A binder for this site on a CBS domain-containing protein from Actinomycetes has a mixed surface to cover: the nonpolar side of a helix, bordered by charged side chains and loops. Burying nonpolar surface is generally favorable, but polar groups that lose their water need new partners.

Target sequence: MRARDILSRPVVTVRRDTALTDAVALLTGHGFAALPVVDERERVVGILSESDAMAAIESGREAGIVEVAMSTPVSVVEPTTEVPEMVKVMLDHHRRSVPVVEAGVLVGIVARRDLLRALARDEQALEARVYSLLEDYSGSHRQWDVEVVDSNVTIRGICADEAEQRVLAAITRTIPGVGEVRVVDTAAIPSDQ

Starting minibinder, 63 residues: MRFTRRMVERKQRENQAALRRYREARRSGEDYDAVAARIEELSAYIQLARMALADGGWEDDDQ

Modelled complex:
């Protein structure tokens, strides 16, 4: 799994000469952990975190520009960078997000939350956890067919009623990294209708 | 909202107990609507708590 598979687009960015108050409004208005700082050629020249912005405000520099508050140098990754390496970059540099750069140009951003979801949503491991849950529930997972696509789980099988469908969906959602859950009662699908 | 591992573990134990009651009620033909609704509530709490722990940083018992 690579940065290309989990990055966010389009990336909200700022410039060095962006007013710090405008950058703070972007951070707080969208709940972003950080903003990449780019030049006119979309090259990453820095990053502005909530912590950076707060430090500048505390030092009386809220009337300044992003450049005086931003962090440099900034660690970046490529679209082909694998998840374990991205985790290492974030841990080593104490960052909650990392810009993704291709040929010197910003193409996306990966947040720590996206990495944690990616580590939990290895589709093979996720499928195995769902089958283990179904085995605990019904004593055997053989009556269930599980499909995992992009962290979305579909469980197919014969359900006693709609309450069982809701219960299975609910307990499956407790598995870390699971997105949407659908339970399909195969007994309710008319074969000759 | 701030969650701890212990809060999540307690809710997981409650959910497991509710799931056992649900299966017994279903087997015996008893009404299970209330316990099914309780499982849905507990499961939503656990899901929210795990997402918050993943997003809010590391509140491990090891710290």
């Amino acid at each position: 799994m690579r940065a290309r598979d989990i990055l966010s687009r389009p990336v909200v960015t700022v410039r060095r000469d962006t007013a710090l108050t405008d950058a703070v409004a972007l951070l707080t208005g969208h709940g972003f952990a950080a903003l990449p700082v780019v030049d006119e050629r979309e090259r990453v020249v820095g990053i502005l975190s909530e912590s950076d912005a707060m430090a500048a405000i505390e030092s009386g520099r809220e009337a300044g520009i992003v450049e005086v508050a931003m962090s440099t140098p900034v660690s970046v990754v490529e679209p082909t960078t694998e998840v374990p390496e991205m985790v290492k970059v974030m841990l080593d540099h104490h960052r909650r997000s990392v810009p993704v750069v291709e040929a010197g140009v910003l193409v996306g951003i990966v947040a720590r939350r996206d990495l944690l979801r990616a580590l939990a949503r290895d589709e093979q491991a996720l499928e195995a956890r769902v089958y283990s849950l179904l085995e605990d529930y019904s004593g055997s997972h053989r009556q269930w067919d599980v499909e995992v696509v992009d962290s979305n789980v579909t469980i197919r099988g014969i359900c006693a009623d709609e309450a069982e469908q809701r219960v299975l969906a609910a307990i499956t959602r407790t598995i870390p990294g699971v997105g949407e859950v659908r339970v399909v009662d195969t007994a309710a699908i008319p074969s000759d209708q | 909202m701030r969650f701890t591992r212990r809060m999540v573990e307690r809710k997981q134990r409650e959910n497991q107990a509710a799931l056992r009651r649900y299966r017994e009620a279903r087997r015996s033909g008893e009404d299970y609507d209330a316990v099914a609704a309780r499982i849905e509530e507990l499961s939503a709490y656990i899901q929210l708590a795990r997402m918050a722990l993943a997003d809010g940083g590391w509140e491990d018992d090891d710290q």

All structures and outcomes here come from a model's prediction of how each variant meets the target, not from measurement. At the start, the binder's first helix lies against target Tyr137, Val167 and Ile171, and its second runs from target Arg166 to Pro176 and reaches Arg113. Substitutions are always in the binder, and each candidate is built on the running best and compared with it.

## Candidate 1: position 55

The substitution p.Asp55His, at the end of the second helix, is predicted to be neutral. Asp55 forms a salt bridge with target Arg113, whereas histidine finds no lasting partner. The bridge therefore seems to contribute little, as is common for ion pairs near solvent. The starting design remains the running best.

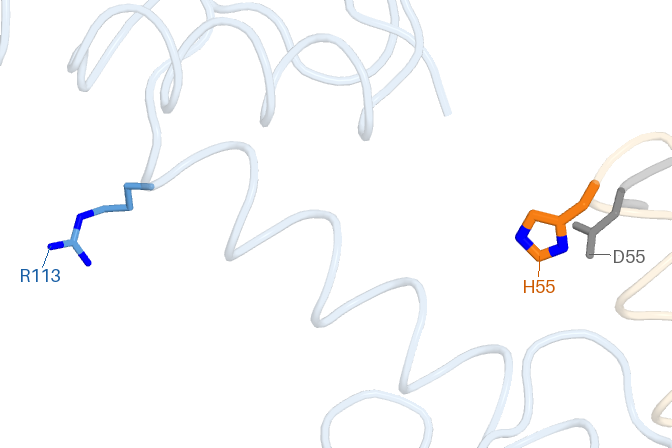
Close-up of p.Asp55His, with the old side chain in gray, the new one in orange and target Arg113 in blue. Here and below, any dashes link polar atoms that lie close in one sampled model; the description keeps to bonds found in a majority of the models.

## Candidate 2: position 36

With p.Ala36Glu, in the second helix, the modelled interaction gets weaker. Ala36 only grazes target Val167, and the variant cannot be placed reliably, so its contacts are unknown. A plausible cause is the cost of putting a carboxylate beside a nonpolar side chain. Alanine stays.

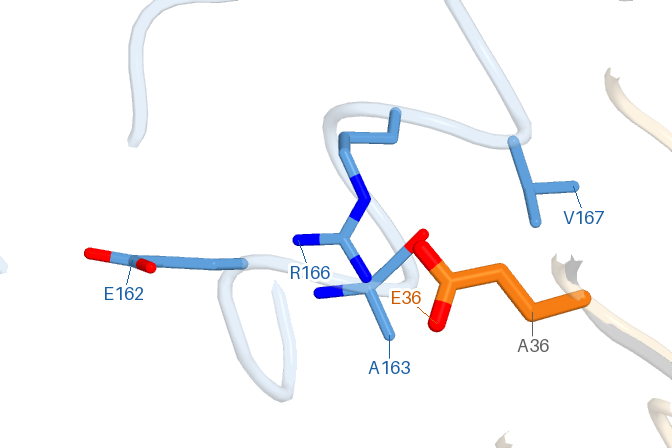
The p.Ala36Glu variant laid onto the earlier pose, with target Glu162, Ala163, Arg166 and Val167.

## Candidate 3: position 55

Predicted affinity is essentially unchanged by p.Asp55Asn. Asparagine keeps roughly the shape of aspartate without the charge, and the salt bridge to target Arg113 disappears. As with histidine, the loss has no evident cost, and the substitution is not adopted.

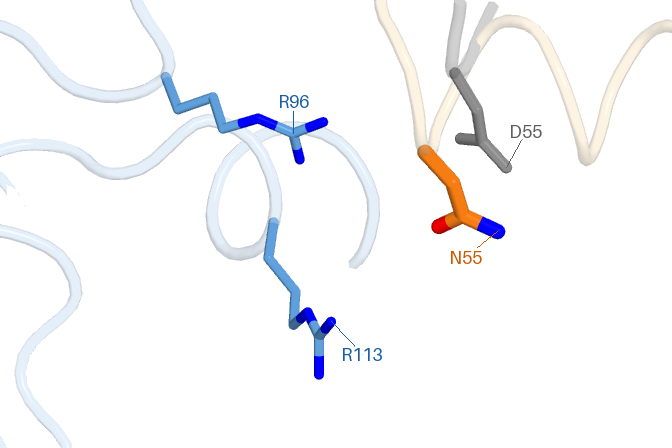
Close-up of p.Asp55Asn with target Arg96 and Arg113.

## Candidate 4: positions 22, 23 and 36

Together, p.Tyr22Val, p.Arg23Ile and p.Ala36Leu are disfavored by the calculation. In the running best, binder Tyr22 rests on target Tyr137 and Val167, while its first-helix neighbor Arg23 lies against Tyr137 and hydrogen bonds to its backbone. Binder Ala36 just reaches Val167. The variant has no dependable pose. Losing the aromatic ring may matter, but the three effects cannot be separated, and none of the substitutions is kept.

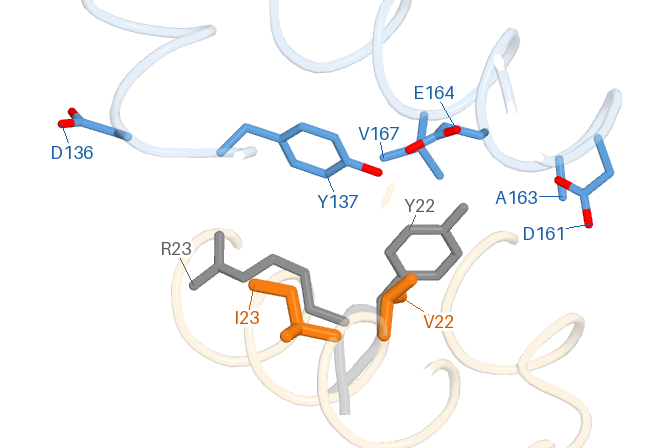
The substitutions p.Tyr22Val and p.Arg23Ile laid onto the earlier pose, with target residues including Tyr137 and Val167.

## Candidate 5: positions 9, 23 and 33

The combination of p.Glu9Arg, p.Arg23Leu and p.Asp33Glu is predicted to be beneficial. Position 9 makes no consistent contact before or after. Leu23 stays against target Tyr137 but gives up arginine's hydrogen bond to that residue's backbone. In the second helix, Glu33 forms a salt bridge with target Arg166, where Asp33 had no steady partner.

Glutamate's extra methylene may supply the necessary reach, but the pose also shifts, and no single substitution can take the credit. All three pass into the new running best.

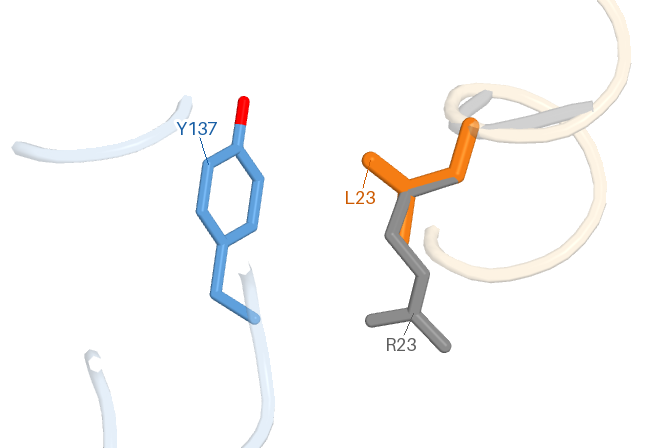
Close-up of p.Arg23Leu and target Tyr137, with the old binder laid onto the new pose.

## Candidate 6: position 36

With p.Ala36Val, predicted affinity rises. Where alanine only brushed target Val167, valine sits against both Val167 and Arg166. The binder shifts, and its Tyr32 stops packing against target Asp161. A modest nonpolar side chain appears to fill space that alanine leaves open, without the charge that glutamate brought. Val36 is carried forward.

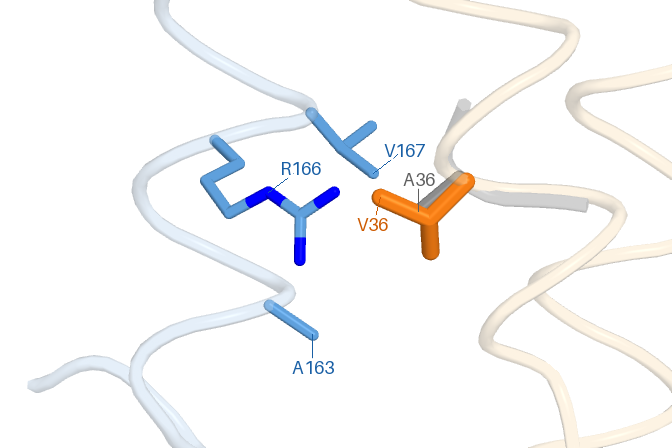
Close-up of p.Ala36Val with target Ala163, Arg166 and Val167.

## Candidate 7: position 50

With p.Arg50Asn, late in the second helix, the modelled interaction gets stronger. Both residues hydrogen bond to the backbone of target Thr174 and lie against Pro176, so the contacts do not explain the gain. Possibly the shorter side chain gives up less freedom in making them. This candidate becomes the running best.

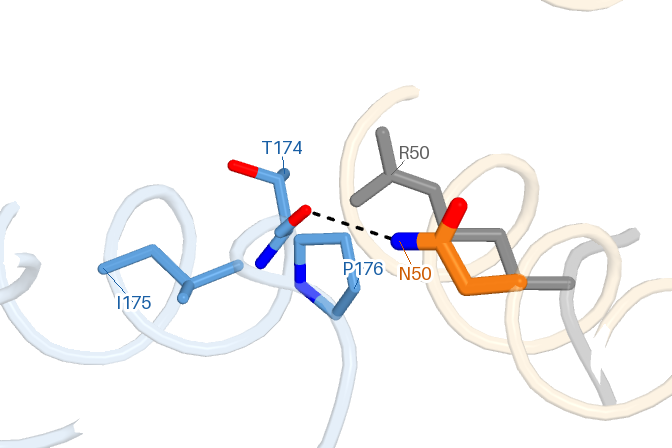
Close-up of p.Arg50Asn with target Thr174, Ile175 and Pro176.

## Candidate 8: positions 32, 43 and 49

The set p.Tyr32Phe, p.Ser43Gly and p.Ala49Gly is predicted to be neutral. In the binder's loop, Phe32 keeps tyrosine's contact with target Ala163 but lacks the hydroxyl that bonded to Asp161. Ser43 sits against target Ala170 and hydrogen bonds to its backbone, whereas glycine only skims Ala170, Arg173 and Thr174. Position 49 has no stable contact either way.

Elsewhere, binder Gln12 gains a hydrogen bond to the target's Thr174 backbone, binder Arg26 trades target Tyr137 and Glu164 for a salt bridge with Asp161, and binder Ile39 leaves target Val167. Gains and losses may cancel. The running best is unchanged.

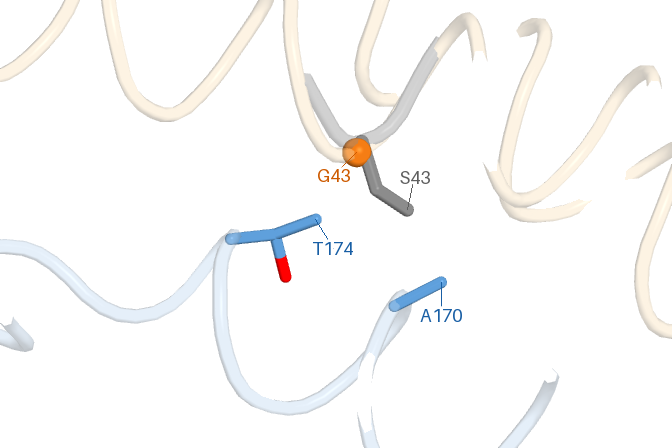
Close-up of p.Ser43Gly with target Ala170 and Thr174, the old binder laid onto the new pose.

## Candidate 9: positions 33, 43 and 54

Combining p.Glu33Gln, p.Ser43Val and p.Ala54Trp makes predicted affinity fall sharply. Gln33 loses the salt bridge to target Arg166. Val43 touches target Ala170, Arg173 and Thr174 but cannot replace serine's hydrogen bond. Trp54 lies on target Leu116, and the bond from alanine's backbone to target Arg2 is gone.

Binder Ile39 also parts from target Val167, and binder Gln47 loses its hydrogen bonds to the backbone of target Val178 and Gly179. Lost polar contacts and added bulk could both unsettle the second helix, but their shares are unknown. The set is dropped.

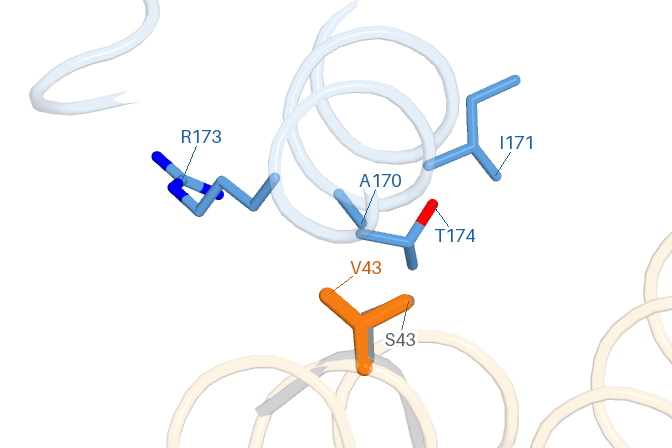
Close-up of p.Ser43Val with target Ala170, Ile171, Arg173 and Thr174, the old binder laid onto the new pose.

## Candidate 10: position 40

The substitution p.Glu40Gly is predicted to be strongly deleterious. Glu40, in the second helix, lies along target Arg166 and forms a salt bridge with it. Glycine holds no contact, and the binder adopts a different pose. This suggests that the pair helps position the binder, although glycine may also loosen the helix. Glutamate is retained.

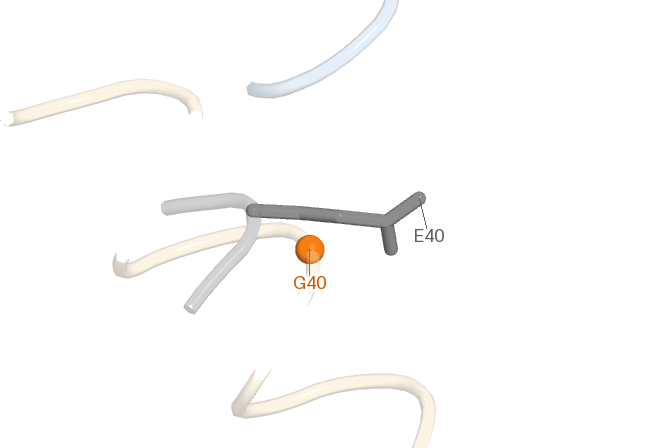
Close-up of p.Glu40Gly, the old binder laid onto the new pose, with no target residue near enough to draw.

## Candidate 11: position 22

With p.Tyr22His, the modelled interaction gets much weaker. Tyrosine spans target Tyr137 and Val167, while the histidine variant has no trustworthy placement. The smaller, more polar ring probably covers this patch poorly, so aromatic character alone seems insufficient. Tyr22 stays.

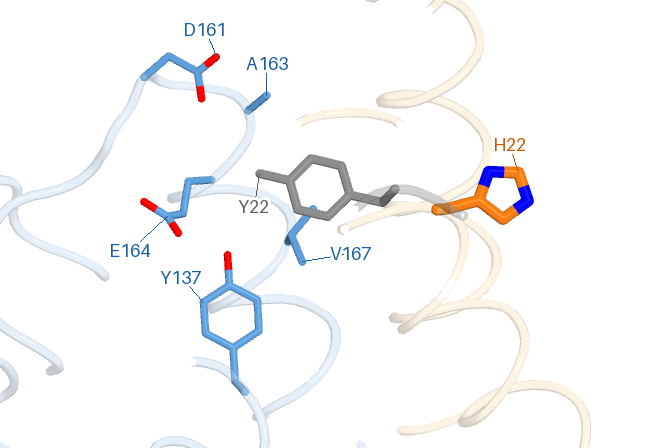
The p.Tyr22His variant laid onto the earlier pose, with target residues including Tyr137, Glu164 and Val167.

## Candidate 12: position 50

The substitution p.Asn50Leu is disfavored by the calculation. Leucine rests against target Thr174 and Pro176, but its side chain cannot hydrogen bond to the Thr174 backbone as asparagine does. Binder Gln47 also loses its bond to the backbone of target Val178. Taken with arginine, this suggests that the position suits a side chain that is both compact and polar. Asn50 is kept.

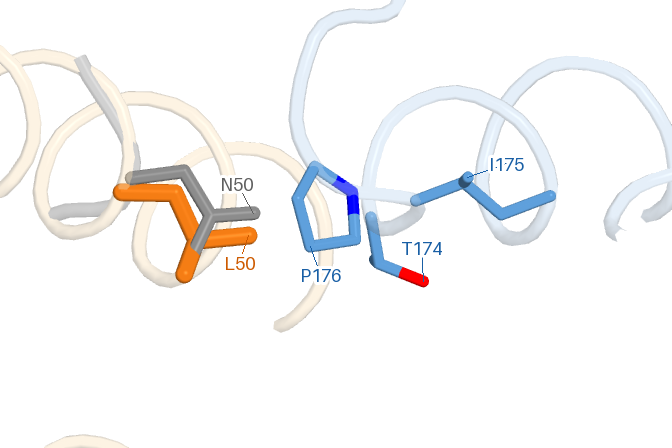
Close-up of p.Asn50Leu with target Thr174, Ile175 and Pro176, the old binder laid onto the new pose.

## Candidate 13: position 22

With p.Tyr22Glu, predicted affinity falls steeply. The ring that covered target Tyr137 and Val167 is gone, and no reliable pose emerges. A carboxylate would be costly to bury here and might be repelled by target Asp161 and Glu164. Since histidine also fares badly, loss of tyrosine's packing is the simpler shared explanation. The running best stands.

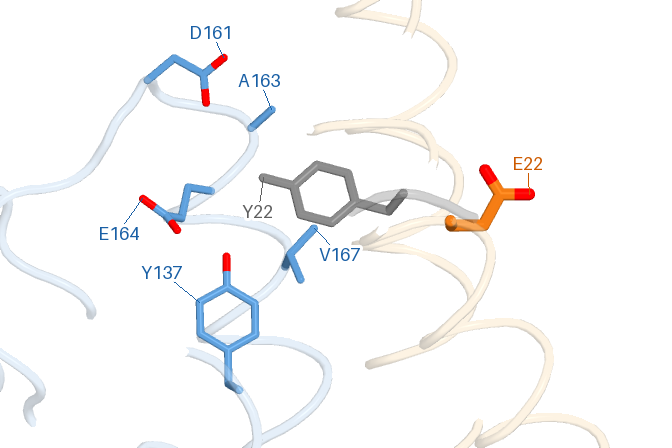
The p.Tyr22Glu variant laid onto the earlier pose, with target Tyr137, Asp161, Ala163, Glu164 and Val167.

## Candidate 14: position 40

The substitution p.Glu40Met is heavily disfavored by the calculation. Methionine preserves neither the packing nor the salt bridge with target Arg166, and the binder sits differently. Because methionine is long and suits helices, the missing charge seems to explain both this result and glycine's better than helix flexibility does. Glu40 remains.

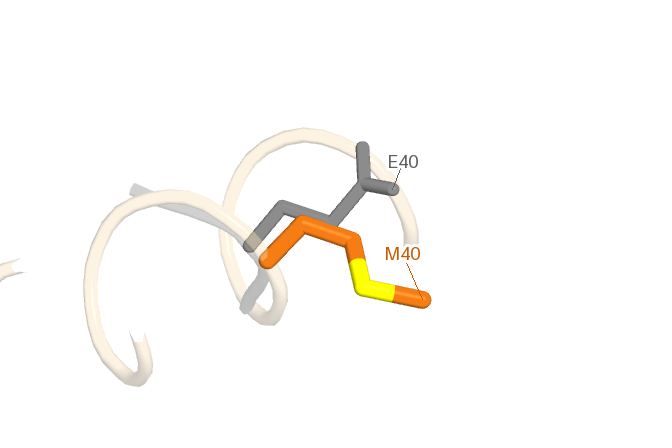
Close-up of p.Glu40Met, the old binder laid onto the new pose, with no target residue within drawing range.

## Candidate 15: position 54

The substitution p.Ala54Tyr leaves the modelled interaction about as strong as before. Alanine's backbone hydrogen bond to target Arg2 gives way to tyrosine packing against target Arg117. This end of the second helix apparently tolerates a large ring, which hints that bulk here is not by itself the trouble in candidate 9. The substitution is not carried forward.

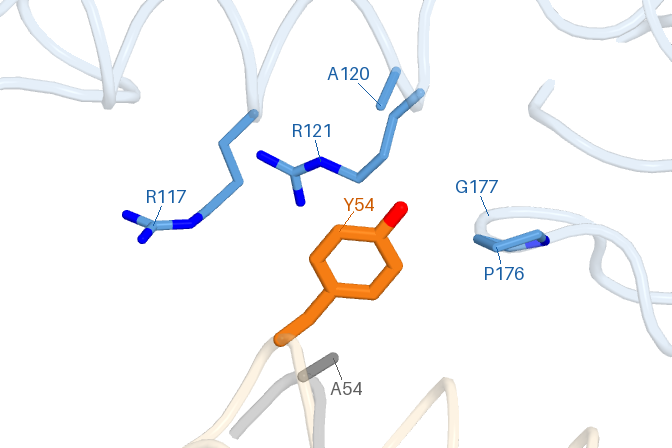
Close-up of p.Ala54Tyr with target residues including Arg117, Arg121 and Pro176.

## Candidate 16: positions 12, 15 and 58

Together, p.Gln12Arg, p.Asn15Leu and p.Trp58Tyr are predicted to be neutral. In the first helix, Arg12 hydrogen bonds to the backbone of target Thr174, where glutamine had no lasting contact. Leu15 settles against target Ile171, replacing asparagine's light touch on Thr174. Position 58, in the tail, has no steady partner in either design. Binder Gln47 meanwhile loses its bonds to the backbone of target Val178 and Gly179, which may offset the gains. None of the three is adopted.

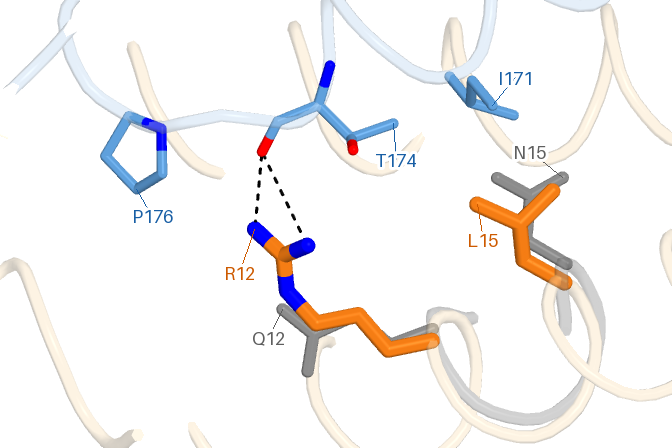
Close-up of p.Asn15Leu and p.Gln12Arg with target Ile171, Thr174 and Pro176.

## The final design and the target's preferences

The best design overall is candidate 7, which carries p.Glu9Arg, p.Arg23Leu, p.Asp33Glu, p.Ala36Val and p.Arg50Asn. Its predicted interaction is far stronger than the starting design's, and its interface is modelled with confidence.

Final sequence: MRFTRRMVRRKQRENQAALRRYLEARRSGEDYEAVVARIEELSAYIQLANMALADGGWEDDDQ

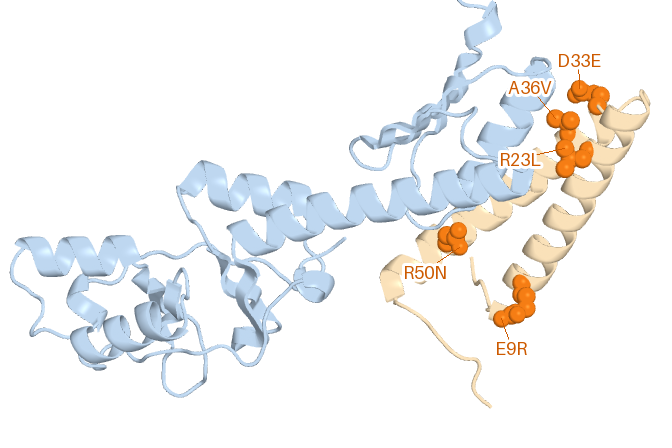
The whole final complex, with the target in pale blue, the binder in pale orange and side chains that differ from the start as orange spheres.

The predictions favor a nonpolar center with polar partners around it. The clearest preferences are for tyrosine at binder position 22, across target Tyr137 and Val167, and glutamate at 40, paired with target Arg166. They also favor a modest nonpolar side chain at 36, against target Arg166 and Val167, and a compact hydrogen-bonding one at 50, beside the target's Thr174 backbone.

Binder Leu19, Leu23, Ile39 and Ile46 complete the modelled nonpolar face, and Arg26, Tyr32, Glu33, Ser43 and Gln47 add polar contacts, although none of these is tested alone. Binder positions 54 and 55 appear more permissive. The calculations argue against smaller polar residues at 22, an acidic side chain at 36, removing the charge at 40, and trading the hydrogen bond at 50 for nonpolar contact.